Biochemist: How does a minibinder grip a surface that mixes greasy side chains, glycines and charges of both signs? That is the problem at this site on a bacterial DUF4180 domain-containing protein.

The target is: MTTETRHGIPVYACPAEGAPLRDGADALEVVGAALGAGAELVVLPVERLTGDFFRLRSGVAGEIAQKFVNYRLRLAVVGDIAGHLADSAPLRDFVRESNRGRQLWFLASPAELDERLRKTV

The starting binder is: SRADNFFTLLLLFVYSMEDEDRKKAKKMLKRMAKEKKVKRLIRELVENDSLEAARELAREIEKEVKKEASEEVAEIFKEIFKAFLDQ

Folding the sequences together gives this model.
Amino acid sequence: MTTETRHGIPVYACPAEGAPLRDGADALEVVGAALGAGAELVVLPVERLTGDFFRLRSGVAGEIAQKFVNYRLRLAVVGDIAGHLADSAPLRDFVRESNRGRQLWFLASPAELDERLRKTV
Amino acid sequence: SRADNFFTLLLLFVYSMEDEDRKKAKKMLKRMAKEKKVKRLIRELVENDSLEAARELAREIEKEVKKEASEEVAEIFKEIFKAFLDQ
């Protein structure tokens, strides 16, 4: 099964293994797979992203996230990003503000994702 | 919602530029948020999930970015908001 419903939401979980997403074209492959499976939210392990994603001025986060937004797919980046946050005040601010919404989340663990989804059901 | 989408793209725009440009962009957006036209468009976007309001709001921001910011910053906005600015 390519998706699982979690708290009423069809979720596509990207495997942690595989080439990292480096740009918008890589994002579109994931978007296509997720839409084909009927998902409304994609879980993307941090291991599938490059350091450039977390360096916001690179534009990589914009390229990738914009594809999910444009296709109305919610995106949850799941994993430990403490090192990236320690290195960048703009990233800390962005993550805090993004987590206040529902479209793009940065979460430490799958347990945190379940908690967030349970609250919004 | 379109509002969640729109505001996520706006965050990406703001945080995708250098520190000085980001500070200027934040000031510009705070100023725009006080205008009656912008307040109406935000209300229509949030309350009515209006695609037309989202498109109008994106065009209003692009107009201000083109007046006050570098060509580079304007290009960043255009790319991020492509779906709302395309016809």

Structural biologist: Every structure here, and every gain or loss, is computed rather than measured. Each round is compared with the baseline, the best design so far.

Biochemist: Take binder Asp4 to His and Ser16 to Glu, in the first helix. Asp4 grazes target Arg102 and Gln103; Ser16 grazes target Leu56 and Arg57.

Structural biologist: Predicted binding is greatly reduced. The histidine meets target Arg102, while the glutamate hydrogen-bonds to target Gly62's backbone. Burying a carboxylate may cost more than that bond repays.

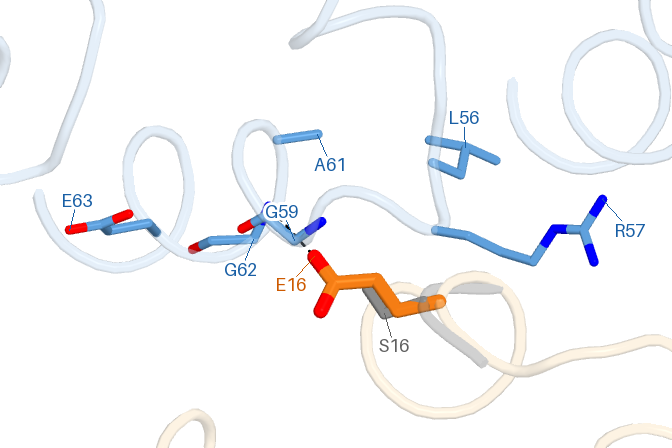
Binder Ser16 to Glu, old side chain gray and new orange, with target residues including Gly59 and Gly62 in blue. Dashes in these pictures mark polar contacts in a single prediction; the discussion ignores those that don't recur across predictions.

Biochemist: What about Met17 to Leu in a loop and Ala83 to Pro in the fifth helix? The originals brush target Arg57 and Asn70, respectively.

Structural biologist: The predicted effect is positive, and both enter the baseline. Leucine remains peripheral, while proline rests against target Gln66, plausibly supplying the gain.

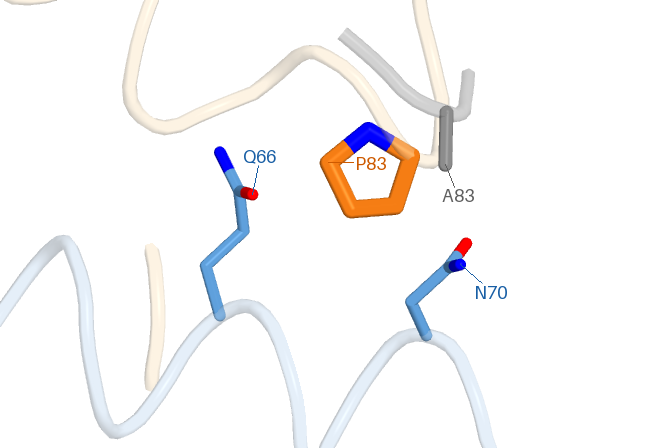
Binder Ala83 to Pro, with target Gln66 and Asn70.

Biochemist: And Leu9 to Thr with Pro83 to Asn? Both originals contact target Gln66; the first-helix leucine also reaches target Val69.

Structural biologist: That is expected to hurt. Threonine hydrogen-bonds to target Gln66 and asparagine to target Asn70, but binder Glu79 loses its backbone bond to Gln66. The new bonds apparently cannot replace nonpolar packing.

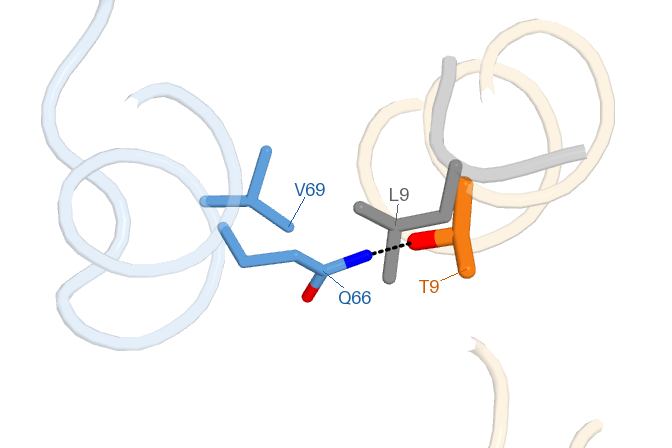
Binder Leu9 to Thr, with target Gln66 and Val69.

Biochemist: In the first helix, Arg2 to Gln and Thr8 to Asn? Arg2 sits near the like-charged target Arg72; Thr8 lies against target Gln103 and Leu104.

Structural biologist: Predicted binding is reduced. The repulsion goes and asparagine hydrogen-bonds to target Ser98, but binder Leu11 loses contact with that serine, perhaps reflecting disturbed packing.

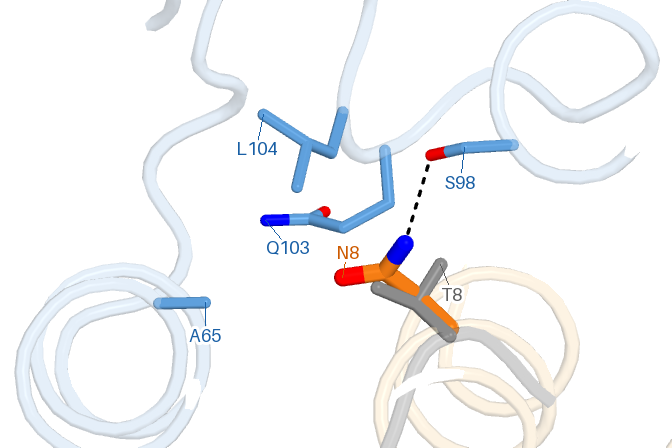
Binder Thr8 to Asn, with target Ser98, Gln103 and Leu104.

Biochemist: Mid-helix, suppose Leu11 to Phe and Leu12 to Phe. Leu11 touches target Phe94, Glu97 and Ser98; Leu12 touches target Ala61, Gly62 and Phe94.

Structural biologist: The predicted effect is strongly negative. Binder Phe11 loses target Ser98, while Phe12 adds target Leu56 and Gly59. Despite that wider reach, the rings may fit less comfortably than leucines.

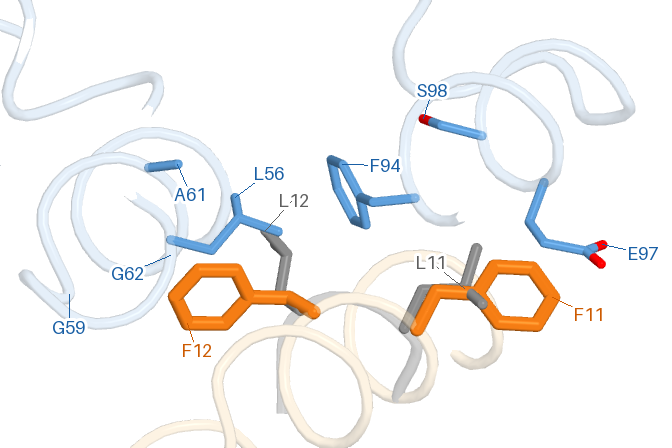
Binder Leu11 to Phe and Leu12 to Phe, with target Ala61, Gly62 and Phe94.

Biochemist: From those same leucine contacts, what of Leu11 to Lys with Leu12 to Phe?

Structural biologist: Predicted binding falls sharply. Lysine also loses target Ser98, and the ring now reaches target Ala65 and Leu104, while binder Thr8 loses Leu104. That suggests crowding.

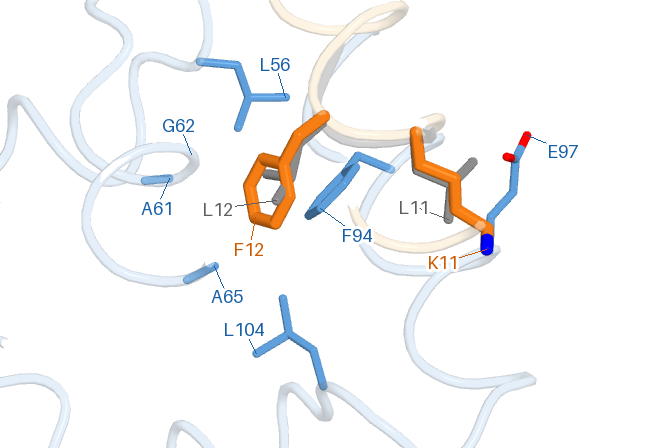
Binder Leu11 to Lys and Leu12 to Phe, with target Ala65, Phe94 and Leu104.

Biochemist: Consider Thr8 to His and Tyr15 to Phe. Thr8 adjoins target Gln103 and Leu104; Tyr15, further along the helix, covers target Pro90, Asp93 and Phe94.

Structural biologist: The pair is expected to hurt badly. Histidine adds target Phe94, and phenylalanine keeps tyrosine's partners. Extra bulk or the missing hydroxyl could matter, but the contacts don't settle it.

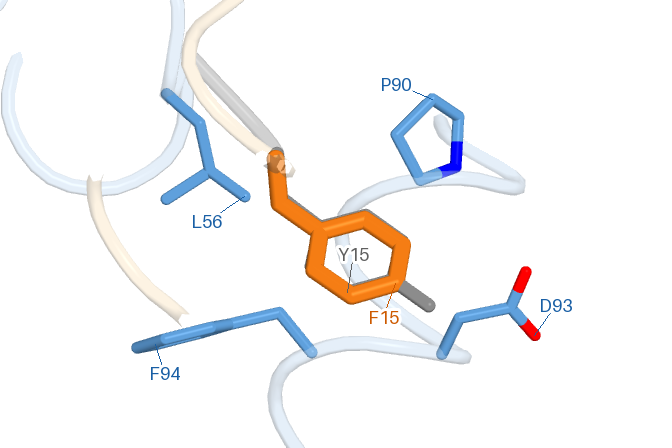
Binder Tyr15 to Phe, with target Pro90, Asp93 and Phe94.

Biochemist: How about Asn5 to Ile and Tyr15 to Trp? Asn5, early in that helix, touches target Val69; Tyr15 covers the target's Pro90 patch.

Structural biologist: Predicted binding is much reduced. Both replacements keep the same partners, so the contacts leave this unexplained.

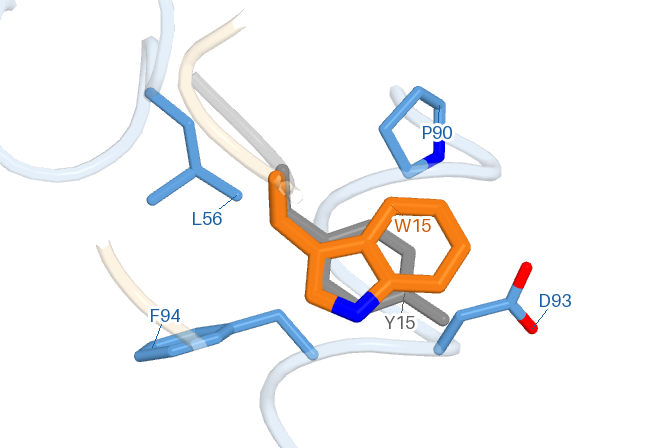
Binder Tyr15 to Trp, with target Pro90, Asp93 and Phe94.

Biochemist: And Arg2 to Trp, beside target Arg72, with Tyr15 to Leu on that same patch?

Structural biologist: This round has a large negative predicted effect. Tryptophan leans on target Arg72, but leucine misses target Pro90, and binder Ile80 loses its backbone bond to target Gln66. Leucine may be too small to span the patch.

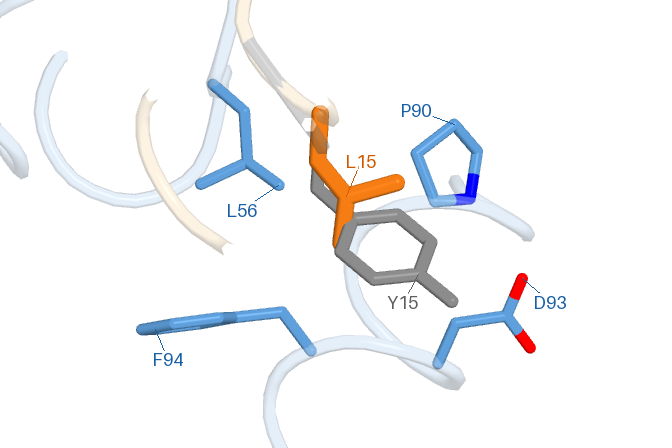
Binder Tyr15 to Leu, with target Pro90, Asp93 and Phe94.

Biochemist: What of Leu11 to Phe with Pro83 to Lys? Leu11 meets target Phe94, Glu97 and Ser98; Pro83 meets target Gln66.

Structural biologist: They are expected to hurt. The ring loses target Ser98, and lysine trades target Gln66 for a hydrogen bond to target Asn70's backbone. The compact originals probably fit better.

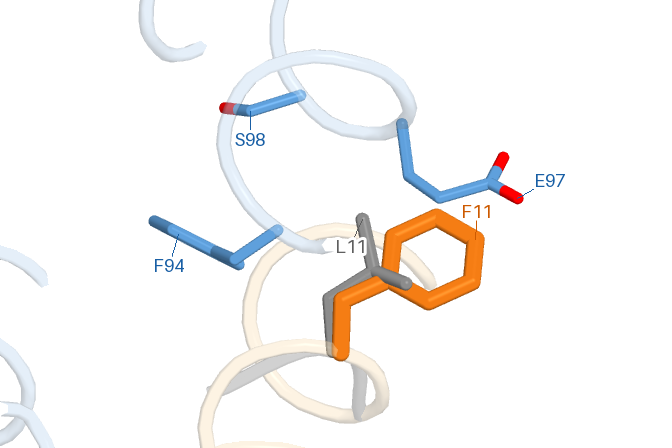
Binder Leu11 to Phe, with target Phe94, Glu97 and Ser98.

Biochemist: Next, Ser16 to Trp and Glu18 to Tyr? Ser16 skims target Leu56 and Arg57; Glu18, in the loop, forms a salt bridge with that arginine.

Structural biologist: Predicted binding drops steeply. Tryptophan covers target Arg57, Gly59 and Gly62. Tyrosine still touches the arginine but cannot pair with its charge, a likely cost alongside tryptophan's bulk.

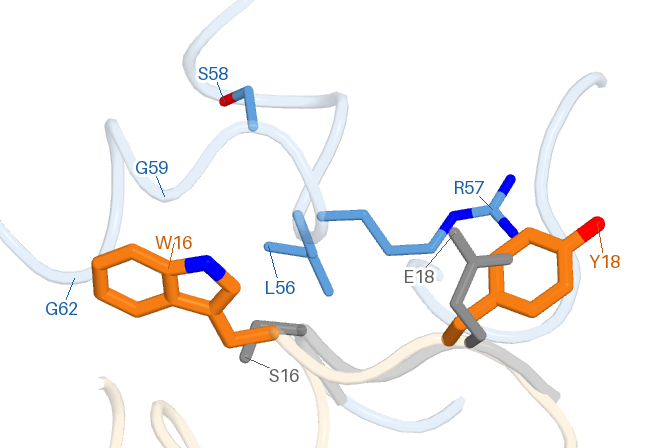
Binder Ser16 to Trp and Glu18 to Tyr, with target Arg57, Gly59 and Gly62.

Biochemist: Take Phe7 to Arg and Arg55 to Val, in the binder's first and fourth helices. Neither original touches the target consistently.

Structural biologist: Predicted binding is improved, and both changes join the baseline. Binder Arg7 forms a salt bridge with target Glu97 and hydrogen-bonds to its backbone. Valine makes no lasting contact, so arginine is the likelier contributor.

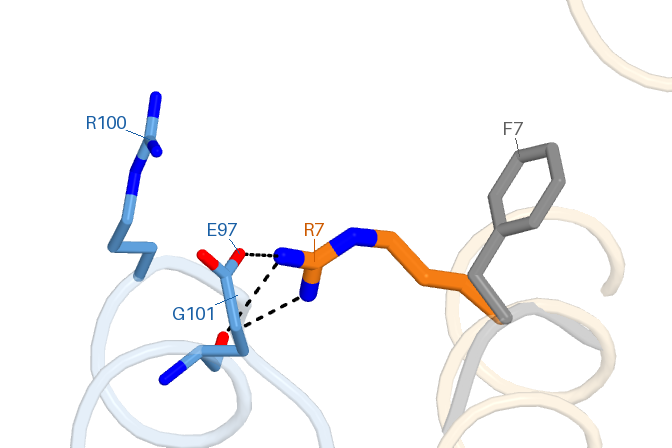
Binder Phe7 to Arg, with target Glu97, Arg100 and Gly101.

Biochemist: Then Arg7 to His and Tyr15 to Leu? Arg7 holds target Glu97, and Tyr15 spans target Pro90, Asp93 and Phe94.

Structural biologist: The predicted effect is negative. Histidine only brushes target Glu97, and both the leucine and binder Arg22 lose target Pro90. Either loss could be responsible.

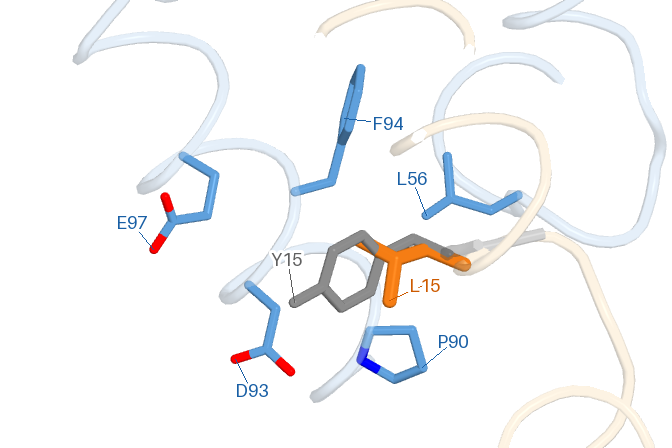
Binder Tyr15 to Leu, with target Pro90, Phe94 and Glu97.

Biochemist: And Arg7 to Gln with Leu12 to Lys? Arg7 pairs with target Glu97; Leu12 nestles against target Ala61, Gly62 and Phe94.

Structural biologist: That is expected to hurt greatly. The salt bridge disappears, lysine hydrogen-bonds to target Gln66, and the binder shifts position. A charge probably suits leucine's nonpolar seat poorly.

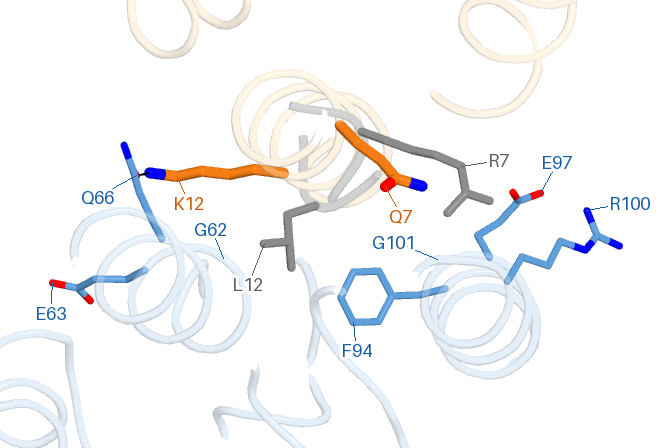
Binder Arg7 to Gln and Leu12 to Lys, with target Gly62, Gln66 and Glu97.

Biochemist: How about Tyr15 to Trp and Leu17 to Phe? Tyr15 covers the target's Pro90 patch; Leu17 just reaches target Arg57.

Structural biologist: Predicted binding is reduced. Phenylalanine stays peripheral, while tryptophan adds target Leu56 and a hydrogen bond to target Pro90's backbone. Binder Ile80 loses its bond to target Gln66, so the larger ring may alter the seating.

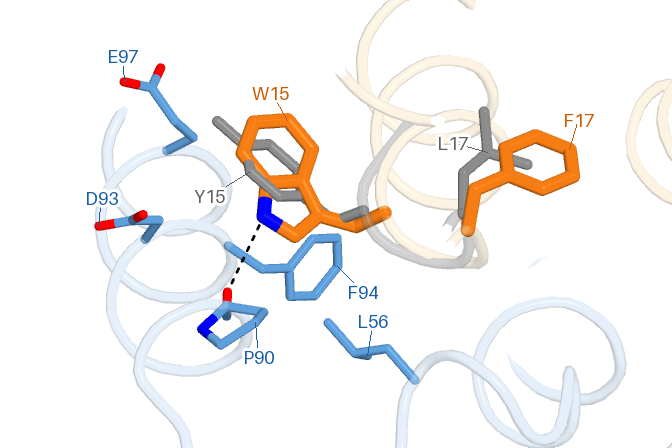
Binder Tyr15 to Trp and Leu17 to Phe, with target Leu56, Pro90 and Phe94.

Biochemist: Suppose Tyr15 to Met on that patch, plus Ser16 to Trp, where serine grazes target Leu56 and Arg57.

Structural biologist: A strongly negative effect is predicted. Methionine touches target Leu56 and Phe94 but abandons Pro90 and Asp93; tryptophan lies across target Arg57, Gly59 and Gly62. Its added surface seemingly cannot make up for losing tyrosine.

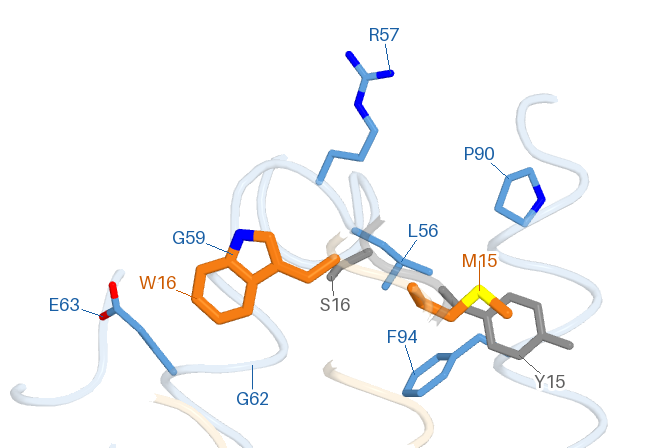
Binder Tyr15 to Met and Ser16 to Trp, with target Leu56, Gly59 and Phe94.

Biochemist: What about Asn5 to Gly and Ser16 to Arg? Asn5 contacts target Val69, while Ser16 skims target Leu56 and Arg57.

Structural biologist: These are expected to help, and both are kept. Glycine makes only glancing contact, arginine lies along target Arg57 and Gly59, and binder Phe84 gains target Val69. Arginine's flexible stem may supply packing while glycine frees room, though their effects aren't separated.

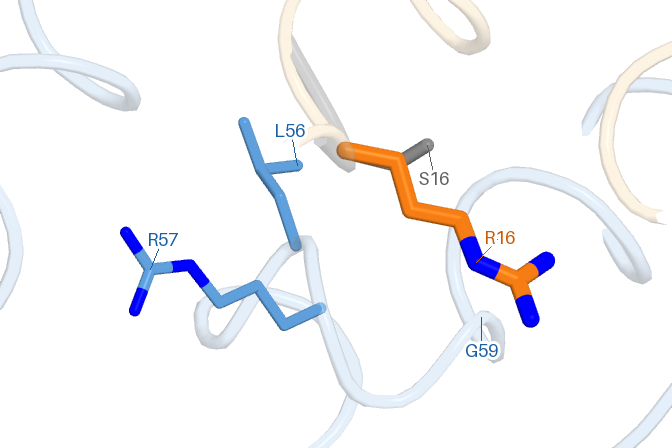
Binder Ser16 to Arg, with target Leu56, Arg57 and Gly59.

Biochemist: Which design ranks highest overall?

Structural biologist: The one combining Asn5 to Gly, Phe7 to Arg, Ser16 to Arg, Met17 to Leu, Arg55 to Val and Ala83 to Pro. Predicted binding is greatly improved over the start, with a confidently modelled interface.

Its sequence is: SRADGFRTLLLLFVYRLEDEDRKKAKKMLKRMAKEKKVKRLIRELVENDSLEAAVELAREIEKEVKKEASEEVAEIFKEIFKPFLDQ

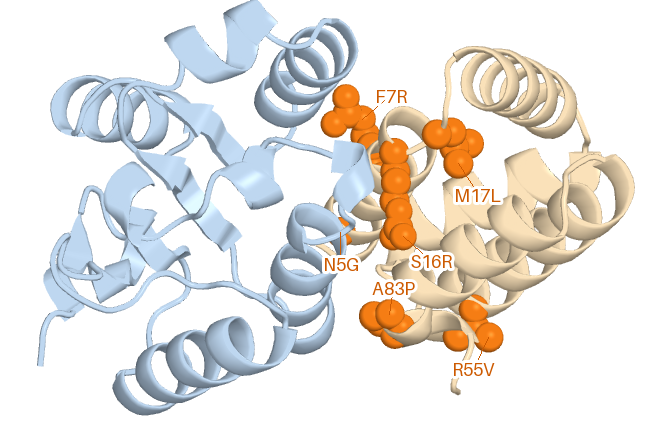
The final complex, target pale blue and binder pale orange, with side chains differing from the start as orange spheres.

Biochemist: So what does this target want from a binder?

Structural biologist: The predictions favor a first helix with compact Thr8, leucines at 9, 11 and 12, and Tyr15 spanning target Pro90, Asp93 and Phe94. Around that core they favor complementary charges: binder Arg7 pairs with target Glu97, binder Asp19 with target Arg57, and binder Asp49 with target Arg72. The fifth helix adds Pro83, Phe84 and backbone bonds to target Gln66, and binder Gly5 and Arg16 are favored together.

Because changes come in pairs, individual blame is uncertain. Still, the predictions disfavor binders with phenylalanine or lysine at 11 or 12, glutamate or tryptophan at 16, any tried replacement of Tyr15, or new hydrogen bonds bought at the expense of snug packing.